# Round by Round: A Nanobody on a Cupin Domain-Containing Protein

The target is a cupin domain-containing protein from *Azovibrio restrictus*.

Target sequence: MTAIIHFSTAQAEASLDHPRPERLLSAHNPARLTRNFYTHASGALSAGEWCCEPGRWRIAFAAGKAEYFHVLEGRLSIADESGLAVHFRAGEGGVIPAGFTGVFTVHEAVRKHYVVFELGDAQ

Starting nanobody sequence: QVQLQESGGGLVQAGGSLRLSCAASGSTSSIYMMGWYRQAPGKQRELVAVIFLGIILYADSVKGRFTISRDNAKNTVYLQMDSLRPEDTAVYYCNAKTSGRPFGEYWGQGTQVTVSS

Here is the predicted structure of the unmutated complex.
């Protein structure tokens, strides 16, 4: 039987990570927590929630990876290689498209929902 | 500035329970993370549990035995410690982090928990 997953009541363990030091652009290396609530059987689609301390780091999405997100709390911005930044605060959402390279900045500790699509031909 | 006051420590037999409290006062509106760390004699301070914007992380050694919760109205975080073991003996410290420039990190004075066998 397949059941609907409600993020407010679902159970998932949080996992902790940090940006890699070689990508880090802020003095403080921010802690990030992820609760992943769903992974499609193909492995290509996952959905959950994420929070992050203020900080700044480089991102590079593979050609097969894209992310939808919706900000619940805090503020973030994503800038392309030209430095053009797009800002997001609570109630706003966006897409990081496949192949995107740029800079992710958390200005105030952020919580967001995400859906990640990633075509995986590597294990 | 934030001040943190722990309470609830003490001596308990193995298998017993304690509930720690940490009340935050001062400039508390910008707190985004609160939690508990512990330090046993001769060891480094280690994470026990944190609440980060509503997302909870536990150390592996306490999962299933400890429960962290927060009363936002009182700016108070609690640690319910069940099935206590002698290796849980430590000074338990409350920690809080605030948004701002610069970021603030604050610690309580600590409360001793001693678990006898």

The structures and binding outcomes below all come from a structure prediction model; none was measured in a laboratory.

## CDR2 and its CDR3 neighbours

The first round tests I55V/L57Q/F103L on the starting design, which is the current lead. The interaction made by the triple variant is predicted to lose a great deal of strength against that lead, so the lead stays. In CDR2, binder I55 packs against target L33, R35, E49 and C51, and the smaller V55 gives up E49. Binder L57 sits on target A14, L16 and L33, where Q57 keeps only faint contact. In CDR3, L103 still reaches target P54 and adds H28. A likely factor is the polar glutamine facing a greasy patch, but the three mutations are not separated here.

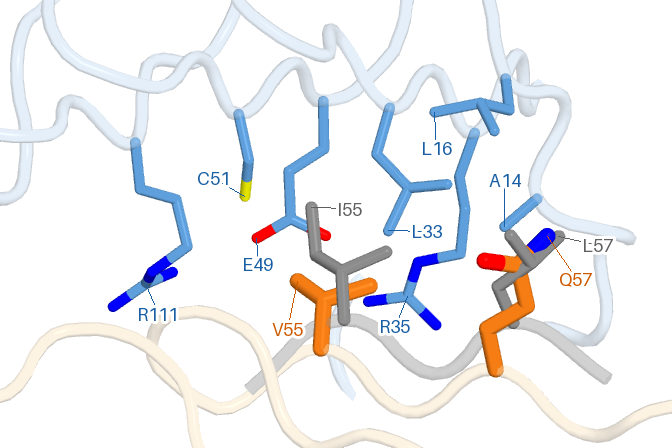
Close-up of I55V and L57Q, with the old side chains gray, the new ones orange, and target residues A14, L16, L33, R35, E49, C51 and R111 blue. These views use one predicted model apiece and draw its polar contacts as dashes; only those that persist from model to model count as bonds in the text.

The next round makes one mutation, F52Y, in the middle of CDR2. What F52Y does, basically, is reduce predicted binding, and by a large margin; the lead is unchanged. F52 packs on target L33, C51, C52 and E53. The model cannot place Y52 with confidence, so there are no new contacts to compare. Tyrosine is phenylalanine plus a hydroxyl, and that added polarity may be unwelcome beside L33 and the two cysteines.

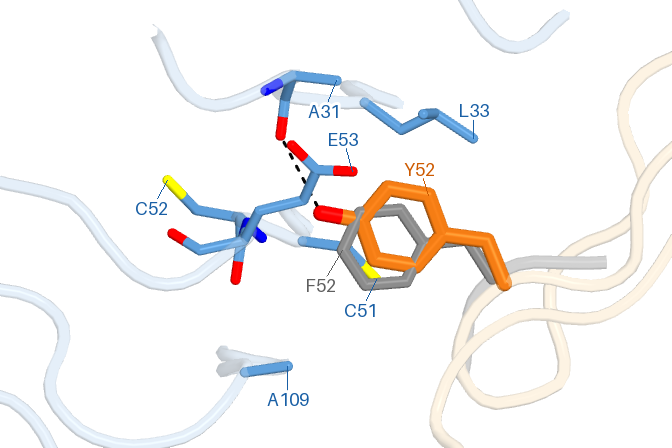
Close-up of F52Y with target residues A31, L33, C51, C52, E53 and A109.

In CDR3, the mutation is S99A. Introduced into the current lead, S99A produces a predicted loss in binding to the target, and the lead stays. S99 makes only slight contact with target A109, and A99 makes none that lasts. Binder F52 picks up A109 instead, yet this does not rescue the prediction. The contact lost is so small that it explains little of the result.

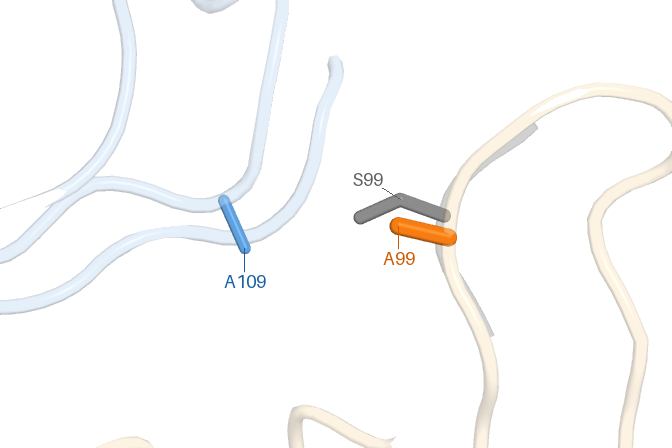
Close-up of S99A with target residue A109.

Back at position 52, the mutation is F52M. With F52M installed, the binder is expected to prove superior, and it becomes the current lead. M52 touches the same four target residues as F52 did: L33, C51, C52 and E53. The contact list therefore doesn't account for the gain. One inference is that a flexible, unbranched side chain settles into this mostly nonpolar spot more easily than a rigid ring.

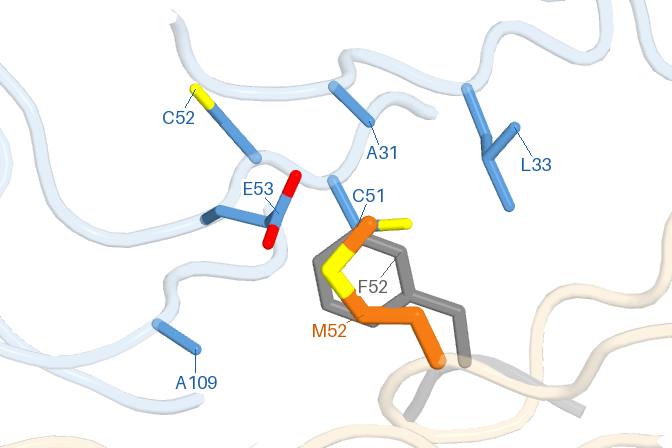
Close-up of F52M with target residues A31, L33, C51, C52, E53 and A109.

G54N changes the turn of CDR2. The interaction made by the G54N variant is predicted to keep the strength of the current lead, which is retained. G54 lightly brushes target R111; N54 brushes R111 and E73. Asparagine is polar and could suit these charged neighbours, but contacts this light seem to add little.

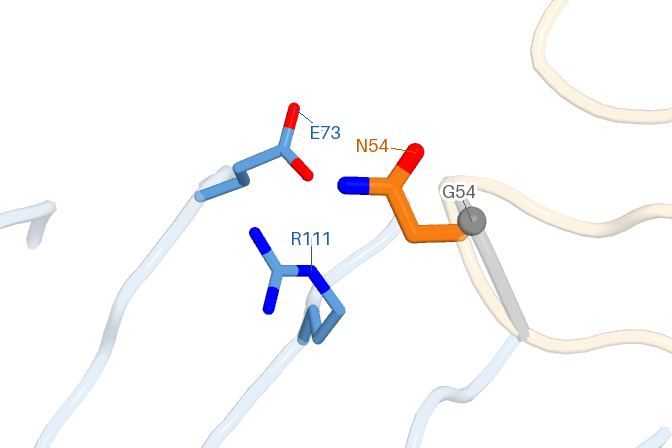
Close-up of G54N with target residues E73 and R111.

## CDR1 enters alongside CDR2 and CDR3

This round combines Y32K/M33H in CDR1 with I55W in CDR2. What the trio does, basically, is sharply reduce predicted binding, so the lead stays. In the lead, Y32 hydrogen-bonds to target E53 and packs on E53, P54 and A109, while M33 lightly touches E53. I55 now packs on target L33, R35, E49, W50, C51 and R111. None of the three replacements is placed with confidence. Tryptophan may simply be too bulky for the space I55 fills, though the loss can't be assigned to any one mutation.

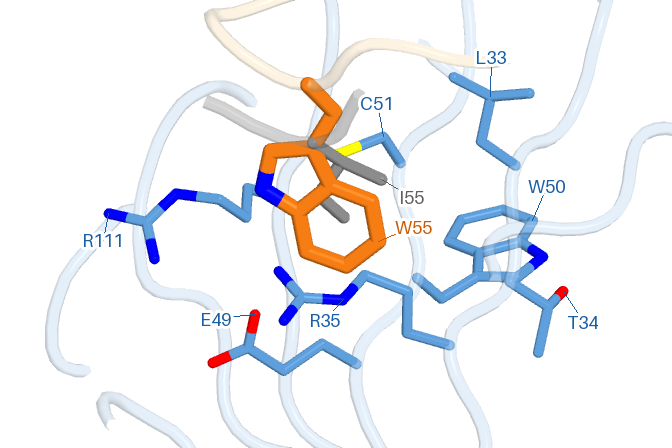
Close-up of I55W with target residues L33, T34, R35, E49, W50, C51 and R111.

Next comes Y32K/M52W/K97Q, one mutation in each CDR. Introduced into the current lead, the combination produces a large predicted loss in binding to the target, and the lead is kept. Binder K97 forms a salt bridge with target E53, the same residue that Y32 hydrogen-bonds. Glutamine has no charge, so Q97 cannot form that salt bridge. All three new side chains lack a confident position, and their effects remain entangled.

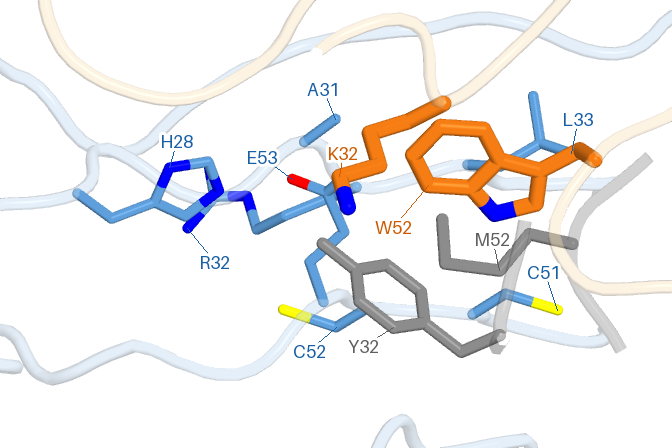
Close-up of Y32K and M52W with target residues H28, A31, R32, L33, C51, C52 and E53.

Y32H/M52L/F103H touches all three CDRs again. With these mutations installed, the binder is expected to prove equivalent, and the lead does not change. H32 keeps the hydrogen bond to target E53 and the packing on E53, P54 and A109. L52 holds C51 and C52 but gives up L33 and E53. H103 still packs on target H28 and adds a hydrogen bond to it, while binder M33 gains A31. Histidine, like tyrosine, is an aromatic ring that can hydrogen-bond, which may be why position 32 keeps its contacts.

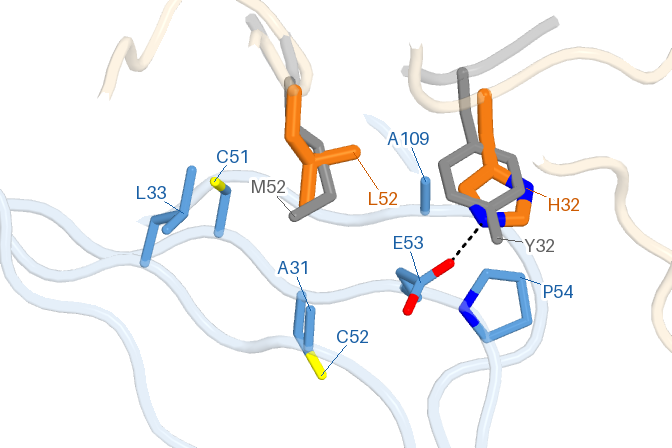
Close-up of Y32H and M52L with target residues A31, L33, C51, C52, E53, P54 and A109.

## The CDR2 rim, CDR1 and the CDR3 loop

I56Y adds a large aromatic side chain to CDR2. The interaction made by the I56Y variant is predicted to keep the strength of the current lead, which stays in place. Both I56 and Y56 only graze target A14. The side chain appears to sit at the margin of the interface, so its size matters little.

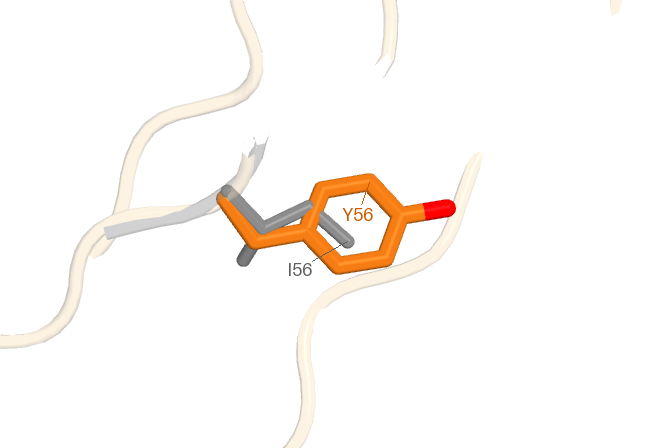
Close-up of I56Y, with no target residue near enough to be drawn.

Y32R tests position 32 alone. What Y32R does, basically, is reduce predicted binding by a large margin, so the lead remains. R32 still packs on target A109, but the hydrogen bond to E53 and the packing on E53 and P54 are gone. Binder I55 also loses its packing on target R35. Arginine's positive charge might look well matched to negative E53, yet here it does not make up for the lost aromatic ring.

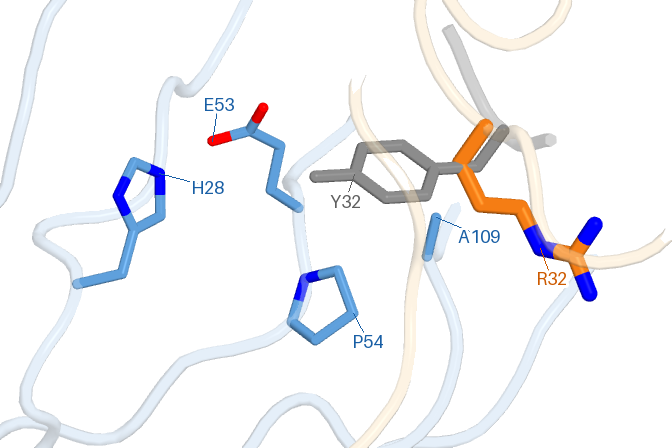
Close-up of Y32R with target residues H28, E53, P54 and A109.

M52I returns to the centre of CDR2. Introduced into the current lead, M52I produces no net change in predicted binding to the target, and the lead is kept. I52 packs on target L33 and C51 but drops C52 and E53. Both side chains are nonpolar, and that shared character may be enough to hold the prediction level.

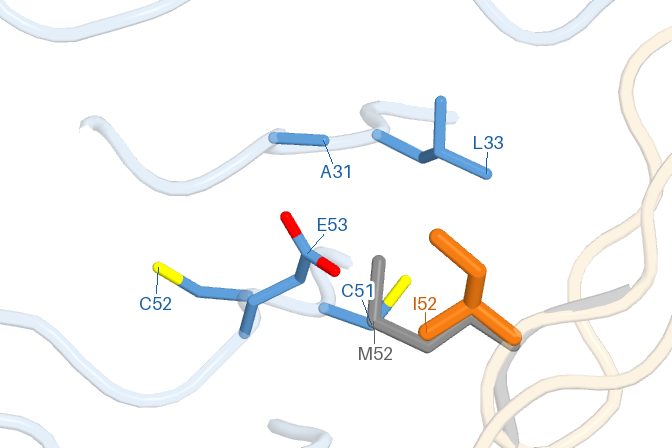
Close-up of M52I with target residues A31, L33, C51, C52 and E53.

T98S trims one methyl group from CDR3. With T98S installed, the binder is expected to prove superior, and it becomes the current lead. Neither T98 nor S98 keeps a steady contact with the target, so the contacts leave this gain unexplained.

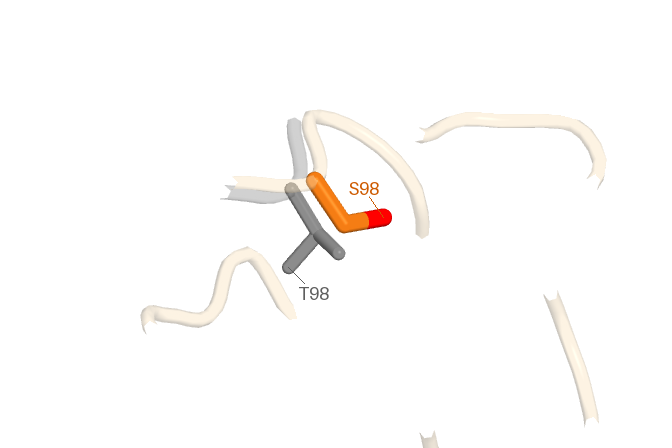
Close-up of T98S, with no target residue near enough to be drawn.

## Along CDR2, and back to CDR3

L53P/I55L/L57I changes three CDR2 positions together. The interaction made by this variant is predicted to lose much of its strength against the current lead, which stays. Binder L53 packs on target A109, V110 and R111, and its backbone hydrogen-bonds to R111. I55 covers the L33 to C51 region, and L57 packs on A14, S15, L16 and L33. None of the new side chains is confidently placed. Proline has no backbone N-H to donate and stiffens the chain, so it is a plausible culprit, but the round doesn't isolate it.

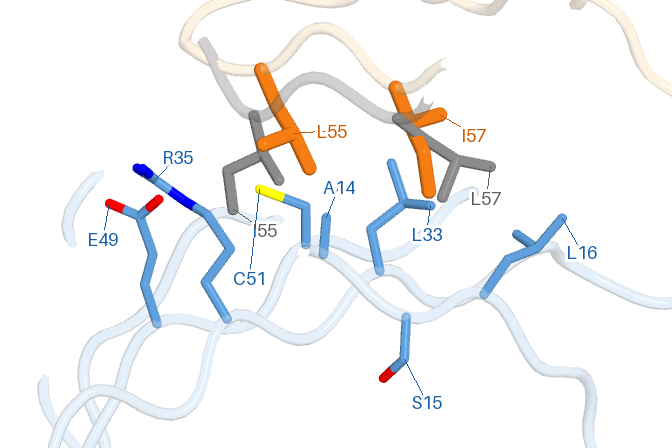
Close-up of I55L and L57I with target residues A14, S15, L16, L33, R35, E49 and C51.

L53F keeps position 53 nonpolar but makes it larger. What L53F does, basically, is reduce predicted binding, and the lead holds. F53 keeps packing on target A109, V110 and R111 and adds E73. Meanwhile, binder M52 loses its packing on E53. The bulkier ring may disturb its neighbour, costing more than the extra contact returns.

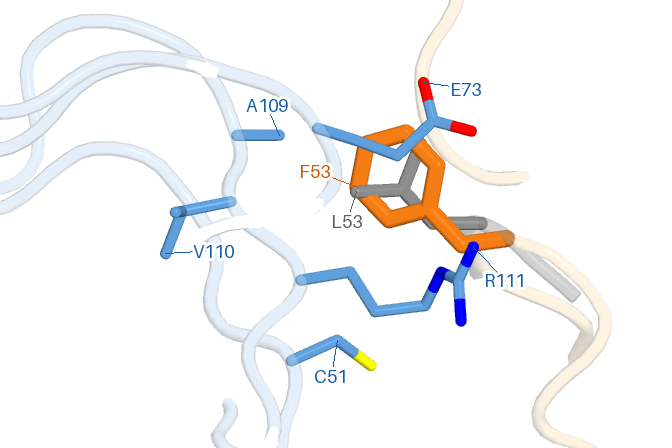
Close-up of L53F with target residues C51, E73, A109, V110 and R111.

I55G removes the side chain at position 55. Introduced into the current lead, I55G produces a large predicted loss in binding to the target, so the lead stays. I55 packs on six target residues: L33, R35, E49, W50, C51 and R111. G55 only grazes L33 and C51. Elsewhere, binder L57 loses S15 and K63 loses its packing on E13. Glycine has no side chain to fill the space, which fits the size of the drop.

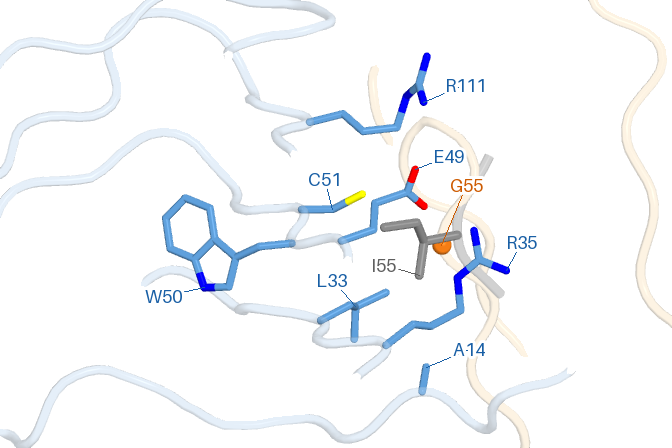
Close-up of I55G with target residues A14, L33, R35, E49, W50, C51 and R111.

L57I now stands alone. With L57I installed, the binder is expected to prove inferior, and the lead is kept. I57 packs on the same target residues as L57: A14, S15, L16 and L33. The contact list can't explain the loss; the different branching of isoleucine may fit this patch less well.

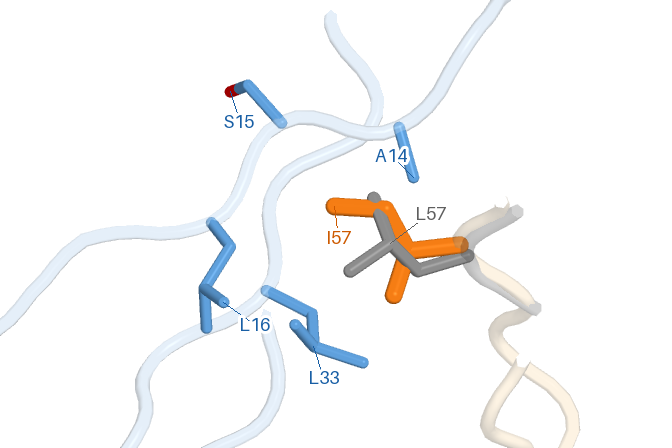
Close-up of L57I with target residues A14, S15, L16 and L33.

I55M/K97R/P102G joins one CDR2 mutation to two in CDR3. The interaction made by this variant is predicted to gain strength over the current lead, and it takes the lead's place. M55 keeps target L33, R35, E49, W50 and C51, adds T34 and drops R111. R97 preserves the salt bridge with E53, as its positive charge allows. Neither P102 nor G102 has a steady target contact. Methionine's length and flexibility may help at position 55, but the gain belongs to the set.

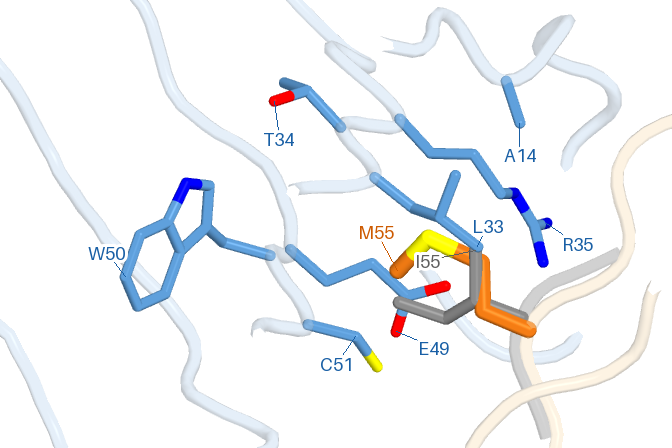
Close-up of I55M with target residues A14, L33, T34, R35, E49, W50 and C51.

The last lead is the best design overall, predicted to bind far better than the starting nanobody. It carries F52M/I55M/K97R/T98S/P102G.

Final nanobody sequence: QVQLQESGGGLVQAGGSLRLSCAASGSTSSIYMMGWYRQAPGKQRELVAVIMLGMILYADSVKGRFTISRDNAKNTVYLQMDSLRPEDTAVYYCNARSSGRGFGEYWGQGTQVTVSS

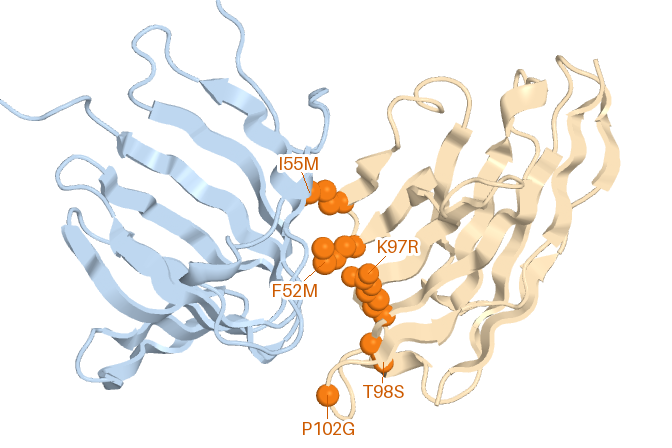
The whole final complex, with the target pale blue, the binder pale orange, and the side chains that differ from the start shown as orange spheres.

## What this target wants from a binder

The predictions favor a nonpolar CDR2 core. Position 52 does best with a flexible aliphatic side chain: methionine improves on phenylalanine, isoleucine holds level, and tyrosine is costly. Position 55 needs a side chain that fills its space. Glycine fails badly, while methionine appears in a winning set; valine, leucine and tryptophan appear only in losing sets, so their own effects are uncertain. Leucine is the best residue tried at both 53 and 57, with phenylalanine weaker at 53 and isoleucine weaker at 57.

Around target E53, the predictions favor an aromatic residue that can hydrogen-bond at position 32 and a positive charge at position 97. Tyrosine serves at 32, and histidine is tolerated within a level set; arginine there is strongly disfavored. Lysine and arginine both make the salt bridge from 97. Framework K63 adds another, to target E13, and was never varied.

Positions 54 and 56 tolerate the changes tried. In CDR3, S99 is better kept and serine is favored at 98, though contacts explain neither preference well. The main things to avoid are polar side chains in the CDR2 core, an emptied position 55, and trading the ring at 32 for a positive charge.